Scientist: The target is a lipoyl-binding domain-containing protein from Actinomycetota.

Target sequence: MEEVFVPAVGMAMDNVVLLEWLKNPGDQVNAGDVIAIIETDKTTMDLTCETSGTLGAHRYAINSEVPAGQTIAVVLAPGESE

Starting antibody Fv: VH: QVQLQESGPGLVKPSETLSLTCTVSGFSIRRALWHWVRQAPGKGLEWLGVINSFGKTVYNTPFTSRLTISVDTSKNQFSLKLSSVTAADTAVYYCARMYRRPLDHWGQGTLVTVSS VL: EIVLTQSPDFQSVTPKEKVTITCRASQSVSDYLHWYQQKPDQSPKLLIKHASTLASGIPSRFSGSGSGTDFTLTINSLEAEDAATYYCQQSEDEILTFGQGTKLEIK

Colleague: Every structure and outcome here is a computed prediction, and none has been measured in an experiment.

Scientist: Numbering each chain sequentially, the first trial is VH R101S in CDR-H3. The starting design has no reliable pose, so the arginine's partners are unknown. Predicted verdict?

Colleague: Detrimental. The serine variant cannot be placed reliably either, so no contacts explain the cost of removing this long, positive side chain. The starting design remains our template, the best design so far, on which each change is made.

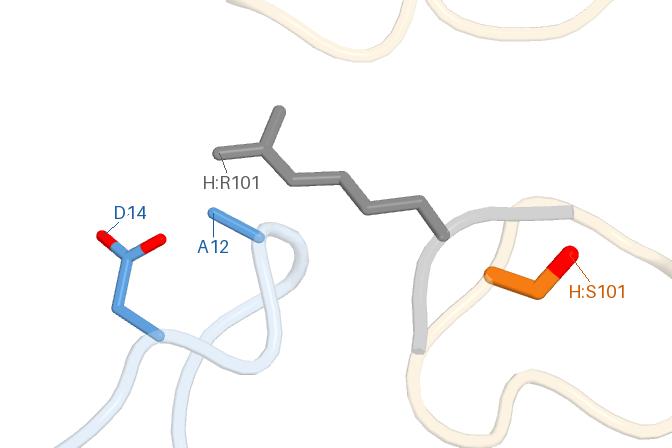
VH R101S near target A12 and D14, with the old side chain gray, the new one orange and target residues blue. In every panel, a dashed line is a polar contact in that particular model; the text counts only contacts that most of the models share.

Scientist: VH R100V swaps the neighbouring arginine, its contacts also unknown, for a short, branched hydrophobe. Is predicted binding diminished?

Colleague: Yes, diminished, and the template keeps R100. Charge or reach might matter here, but the pose is still too uncertain to tell.

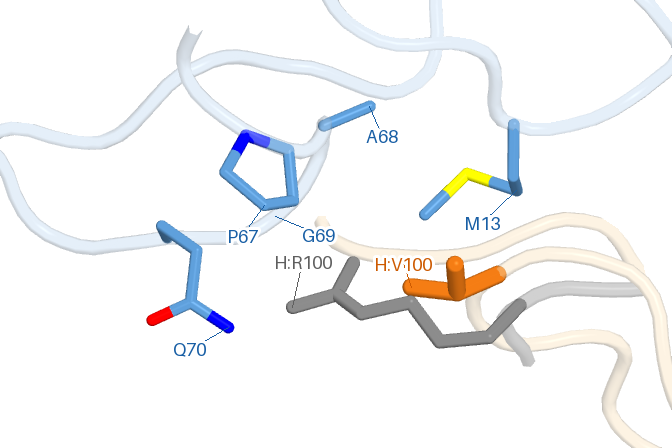
VH R100V with target M13, A68, G69 and Q70.

Scientist: VH N52L, in CDR-H2, replaces an amide of unknown partners with a similarly sized hydrocarbon. Is that bad news for predicted binding?

Colleague: Yes, it's bad news, so N52 stays. Leucine's side chain cannot form hydrogen bonds, though without a dependable pose that explanation is only a guess.

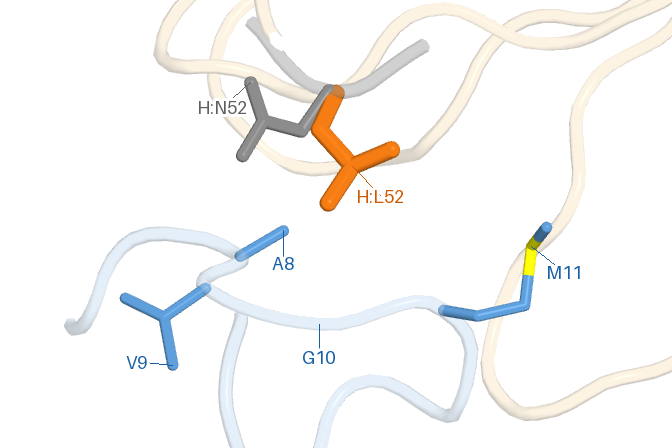
VH N52L with target A8, V9, G10 and M11.

Scientist: VH V50L enlarges a CDR-H2 hydrophobe whose contacts are likewise unresolved. What is the computed verdict?

Colleague: Detrimental, and V50 is retained. Leucine adds a carbon and moves the branch point, but no trustworthy complex shows why that hurts.

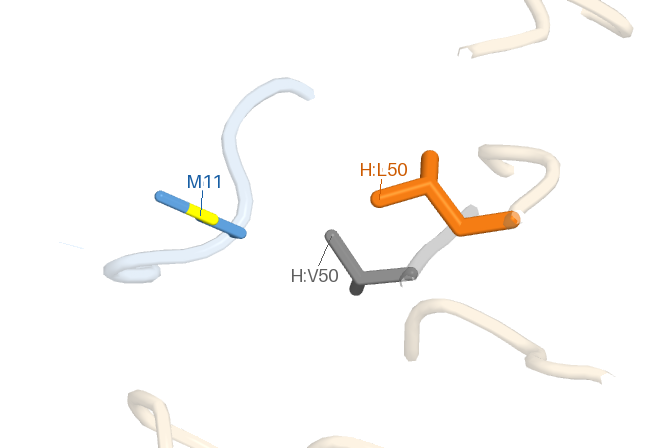
VH V50L with target M11.

Scientist: In CDR-H1, VH R31I puts a branched hydrophobe in place of an arginine with no assignable partners. Does modelled binding weaken?

Colleague: Yes, it weakens. The variant's placement remains uncertain, leaving the loss unexplained and the template unchanged.

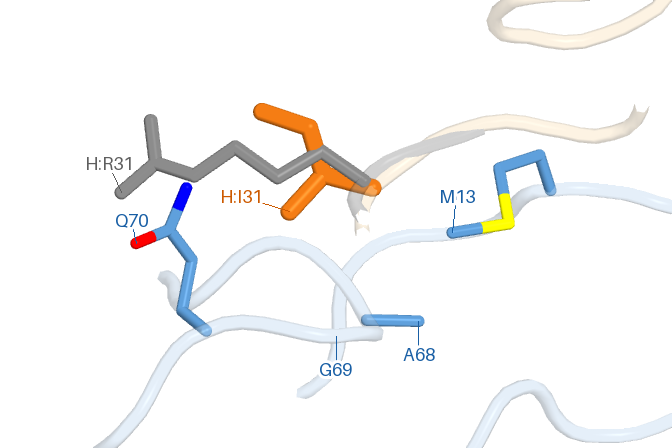
VH R31I, with the old binder laid onto the new pose, near target M13, A68, G69 and Q70.

Scientist: VH S53F replaces a small CDR-H2 serine, again without known contacts, with an aromatic residue. Bad news for binding in the prediction?

Colleague: No, it's good news. There is now a credible pose, with VH F53 lying against target P7, A8 and V9. The ring probably anchors the antibody by covering this nonpolar stretch of loop. S53F enters the template.

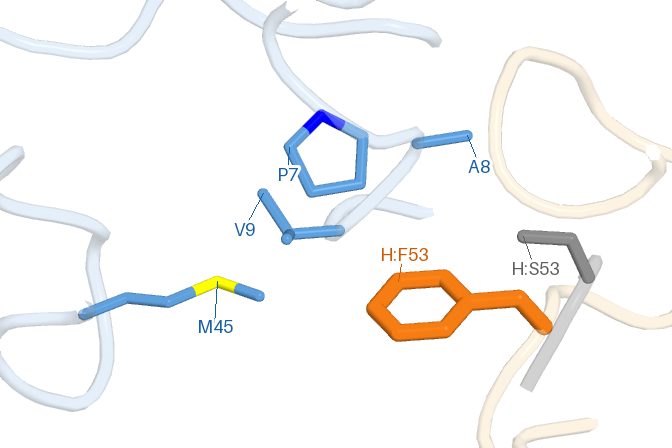
VH S53F with target P7, A8, V9 and M45.

Scientist: VL E92D shortens a CDR-L3 glutamate that has no consistent contact with the target. Predicted verdict?

Colleague: Neutral. Aspartate finds no lasting partner either, and keeping the same charge outside the interface presumably alters little. The template keeps E92.

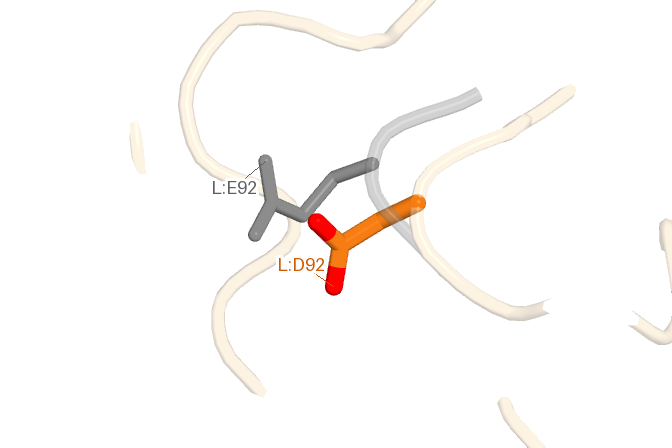
VL E92D, with no target residue close enough to draw.

Scientist: VH S28P changes a CDR-H1 serine that rests against target F5. Is binding expected to diminish?

Colleague: No, it is predicted to improve, and S28P is carried forward. Proline meets the same target F5. Its nonpolar ring may suit the aromatic side chain better than a hydroxyl does, and its restricted backbone may steady the loop.

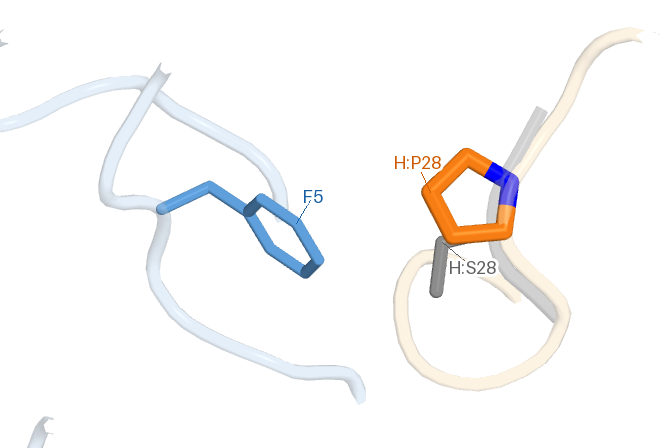
VH S28P with target F5.

Scientist: VH F54E puts an acid into CDR-H2, where the phenylalanine leans on target V9. Is that bad news for modelled binding?

Colleague: No, good news, and F54E joins the template. Yet the glutamate only grazes target V9, G10 and M45, and VH N52 loses its hydrogen bond to the target V9 backbone. These contacts don't explain the gain. Perhaps a partly exposed position is better served by a side chain that is comfortable in water.

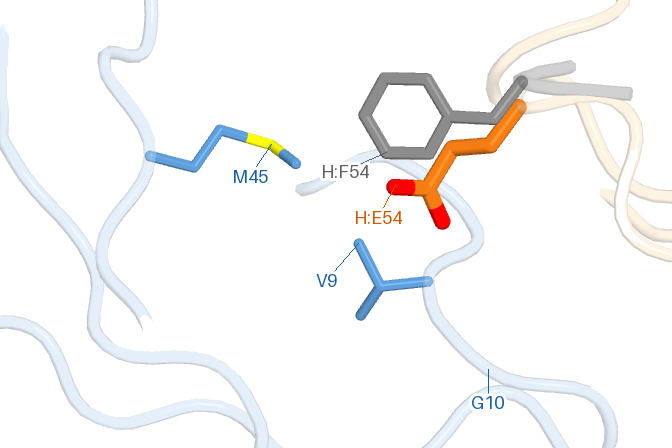
VH F54E with target V9, G10 and M45.

Scientist: VH F53W enlarges the ring that now covers target P7, A8, V9 and M45. What verdict does the prediction give?

Colleague: Neutral, so F53 stays. Tryptophan keeps target P7, A8 and M45 and hydrogen-bonds to the A8 backbone, but gives up V9. Meanwhile VH N52 loses its own bond to that A8 backbone. The gains and losses plausibly cancel.

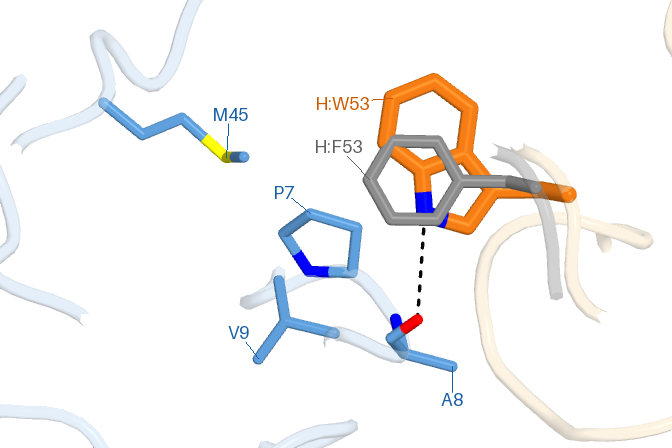
VH F53W with target P7, A8, V9 and M45.

Scientist: Next is VH R31M. In the current template, this arginine forms a salt bridge with target E3, sits against F5 and G69, and hydrogen-bonds to T71 and the G69 backbone. Does predicted binding fall?

Colleague: Yes, sharply, and the antibody no longer has a reliable pose. Methionine is long and flexible, but lacks the charged, hydrogen-bonding tip that probably ties those target residues to the loop. R31 stays.

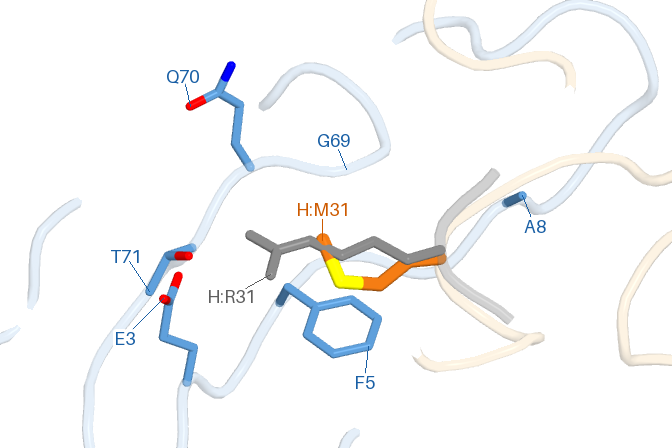
VH R31M with target E3, F5, G69 and T71.

Scientist: VH R31Y offers a ring and a hydroxyl where arginine engages target E3, F5, G69 and T71. Bad news for computed binding?

Colleague: Yes, very bad news, and the template stands. No dependable contacts emerge. Tyrosine can in principle stack and donate a hydrogen bond, but that apparently cannot replace a positive group with several donors.

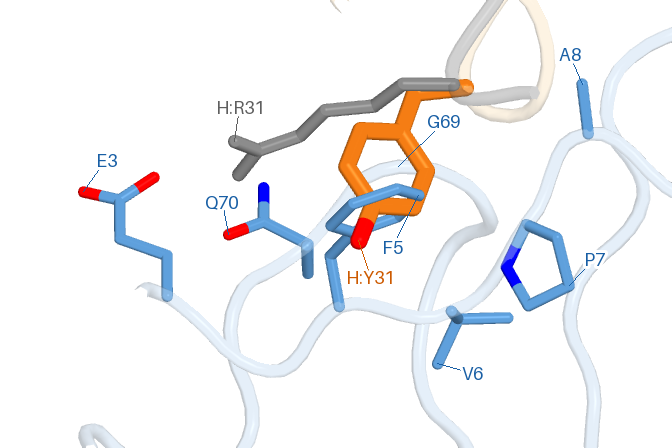
VH R31Y, laid onto the template's pose, with target E3, F5, G69 and Q70.

Scientist: VH R31E reverses the charge of that same arginine, the salt-bridge partner of target E3. Predicted verdict?

Colleague: Strongly detrimental, again with no trustworthy pose. Glutamate would likely repel target E3. Since the uncharged replacements also fare badly, losing arginine's interactions may be reason enough. The template keeps R31.

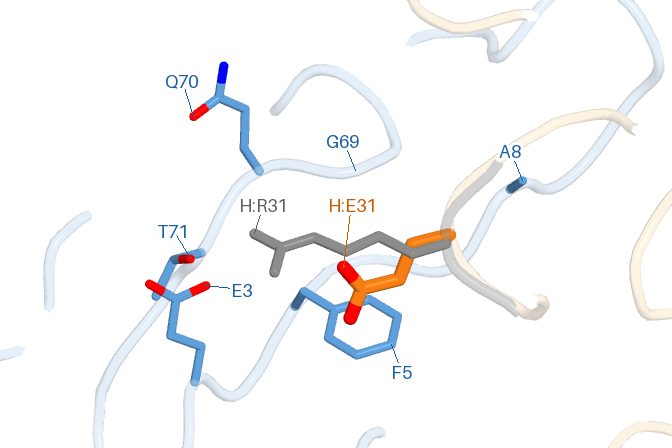
VH R31E, laid onto the template's pose, with target E3, F5, G69 and T71.

Scientist: VH A32L enlarges a CDR-H1 alanine that just brushes target A8 and M13. Is modelled binding diminished?

Colleague: Yes, greatly. Leucine reaches target G69, and the antibody shifts. New hydrogen bonds link the VH R31 backbone to the target A8 backbone, VH N52 to the target V9 backbone, and VH Y99 to target Q70. However, VH P28 leaves target F5, VH L33 leaves target M13, and VH R30 loses its backbone bond to target A8. There seems to be too little room for leucine in the favored arrangement, so A32 stays.

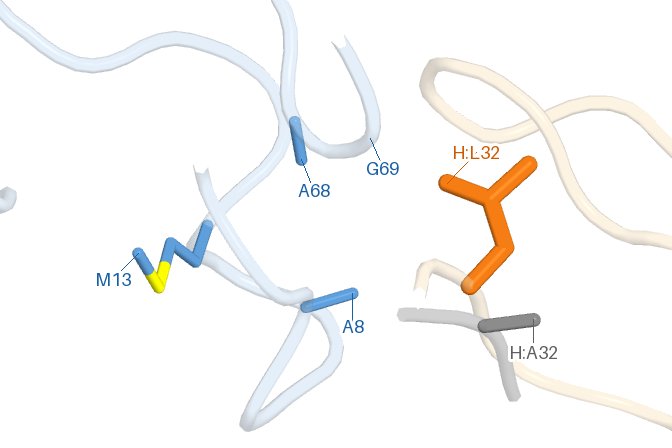
VH A32L with target A8, M13, A68 and G69.

Scientist: VH R30N changes a CDR-H1 arginine that touches target F5 and makes that backbone-to-backbone bond with A8. Is this bad news for predicted binding?

Colleague: No, neither good nor bad. Asparagine preserves both contacts, and VH N52 gains a hydrogen bond to the target G10 backbone. The positive charge appears dispensable here, which fits a bond made through the main chain. With no clear gain, the template keeps R30.

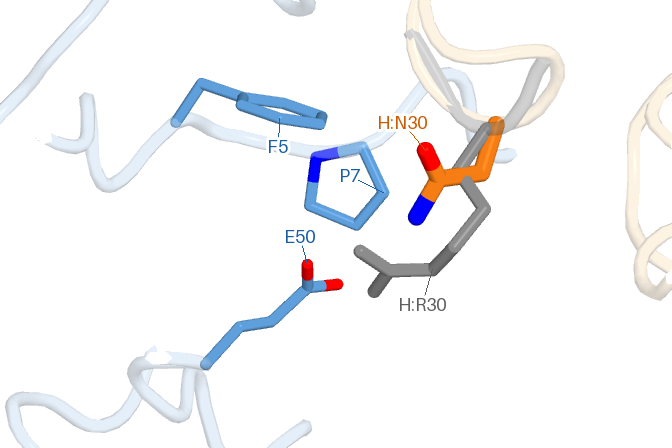
VH R30N with target F5, P7 and E50.

Scientist: VH R30Y substitutes an aromatic residue for the same arginine, beside target F5 and bonded to the A8 backbone. Computed verdict?

Colleague: Strongly detrimental, so R30 stays. Tyrosine retains both contacts, which leaves the drop unexplained. A rigid, bulky ring may be harder to accommodate than flexible arginine or small asparagine, but that is conjecture.

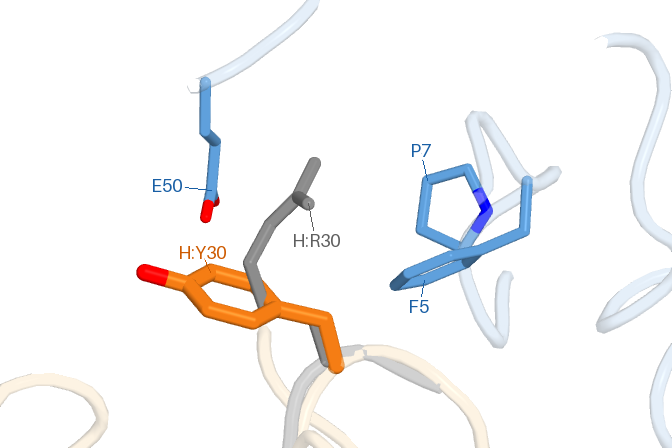
VH R30Y with target F5, P7 and E50.

Scientist: Which design is best overall?

Colleague: The template carrying VH S28P, S53F and F54E, with VL unchanged. Its predicted binding is far better than the starting design's, and its interface is modelled with confidence.

Final sequence: VH: QVQLQESGPGLVKPSETLSLTCTVSGFPIRRALWHWVRQAPGKGLEWLGVINFEGKTVYNTPFTSRLTISVDTSKNQFSLKLSSVTAADTAVYYCARMYRRPLDHWGQGTLVTVSS VL: EIVLTQSPDFQSVTPKEKVTITCRASQSVSDYLHWYQQKPDQSPKLLIKHASTLASGIPSRFSGSGSGTDFTLTINSLEAEDAATYYCQQSEDEILTFGQGTKLEIK

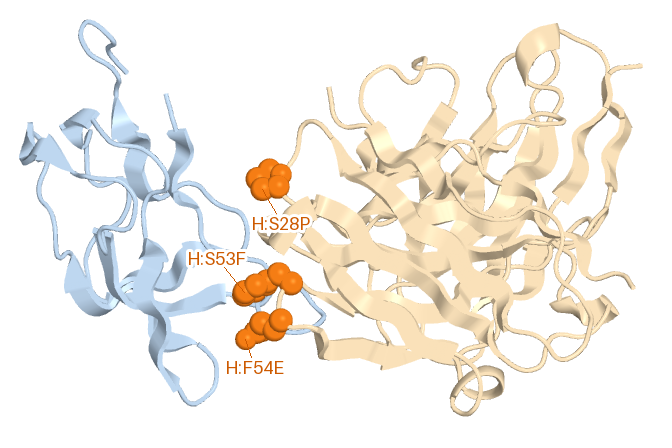
The whole final complex, with the target pale blue, the binder pale orange and side chains that differ from the start as orange spheres.

Scientist: What does this target want from a binder?

Colleague: The predictions favor an interface carried by VH, combining a charged anchor with nonpolar packing. The anchor is arginine at VH 31, reaching target E3, T71 and the G69 backbone. VH 53 favors an aromatic ring over target P7, A8 and M45, with phenylalanine and tryptophan about equal. Proline suits VH 28 against target F5, VH 30 accepts arginine or asparagine, and glutamate outranks phenylalanine at VH 54.

In the final model, VH L33, V50, N52 and V58 gather around target M11, while the N52 amide bonds to the target A8 backbone. VH L33, Y99 and R100 meet target M13, with Y99 also bonding to the target G69 backbone and R100 touching target Q70. Those roles may explain the preference for V50, N52 and R100, although their replacements come from a template with no reliable pose.

The predictions argue most strongly against replacing VH R31, crowding VH 32 with leucine or putting tyrosine at VH 30. They also favor arginine over serine at VH 101, for reasons the contacts do not reveal.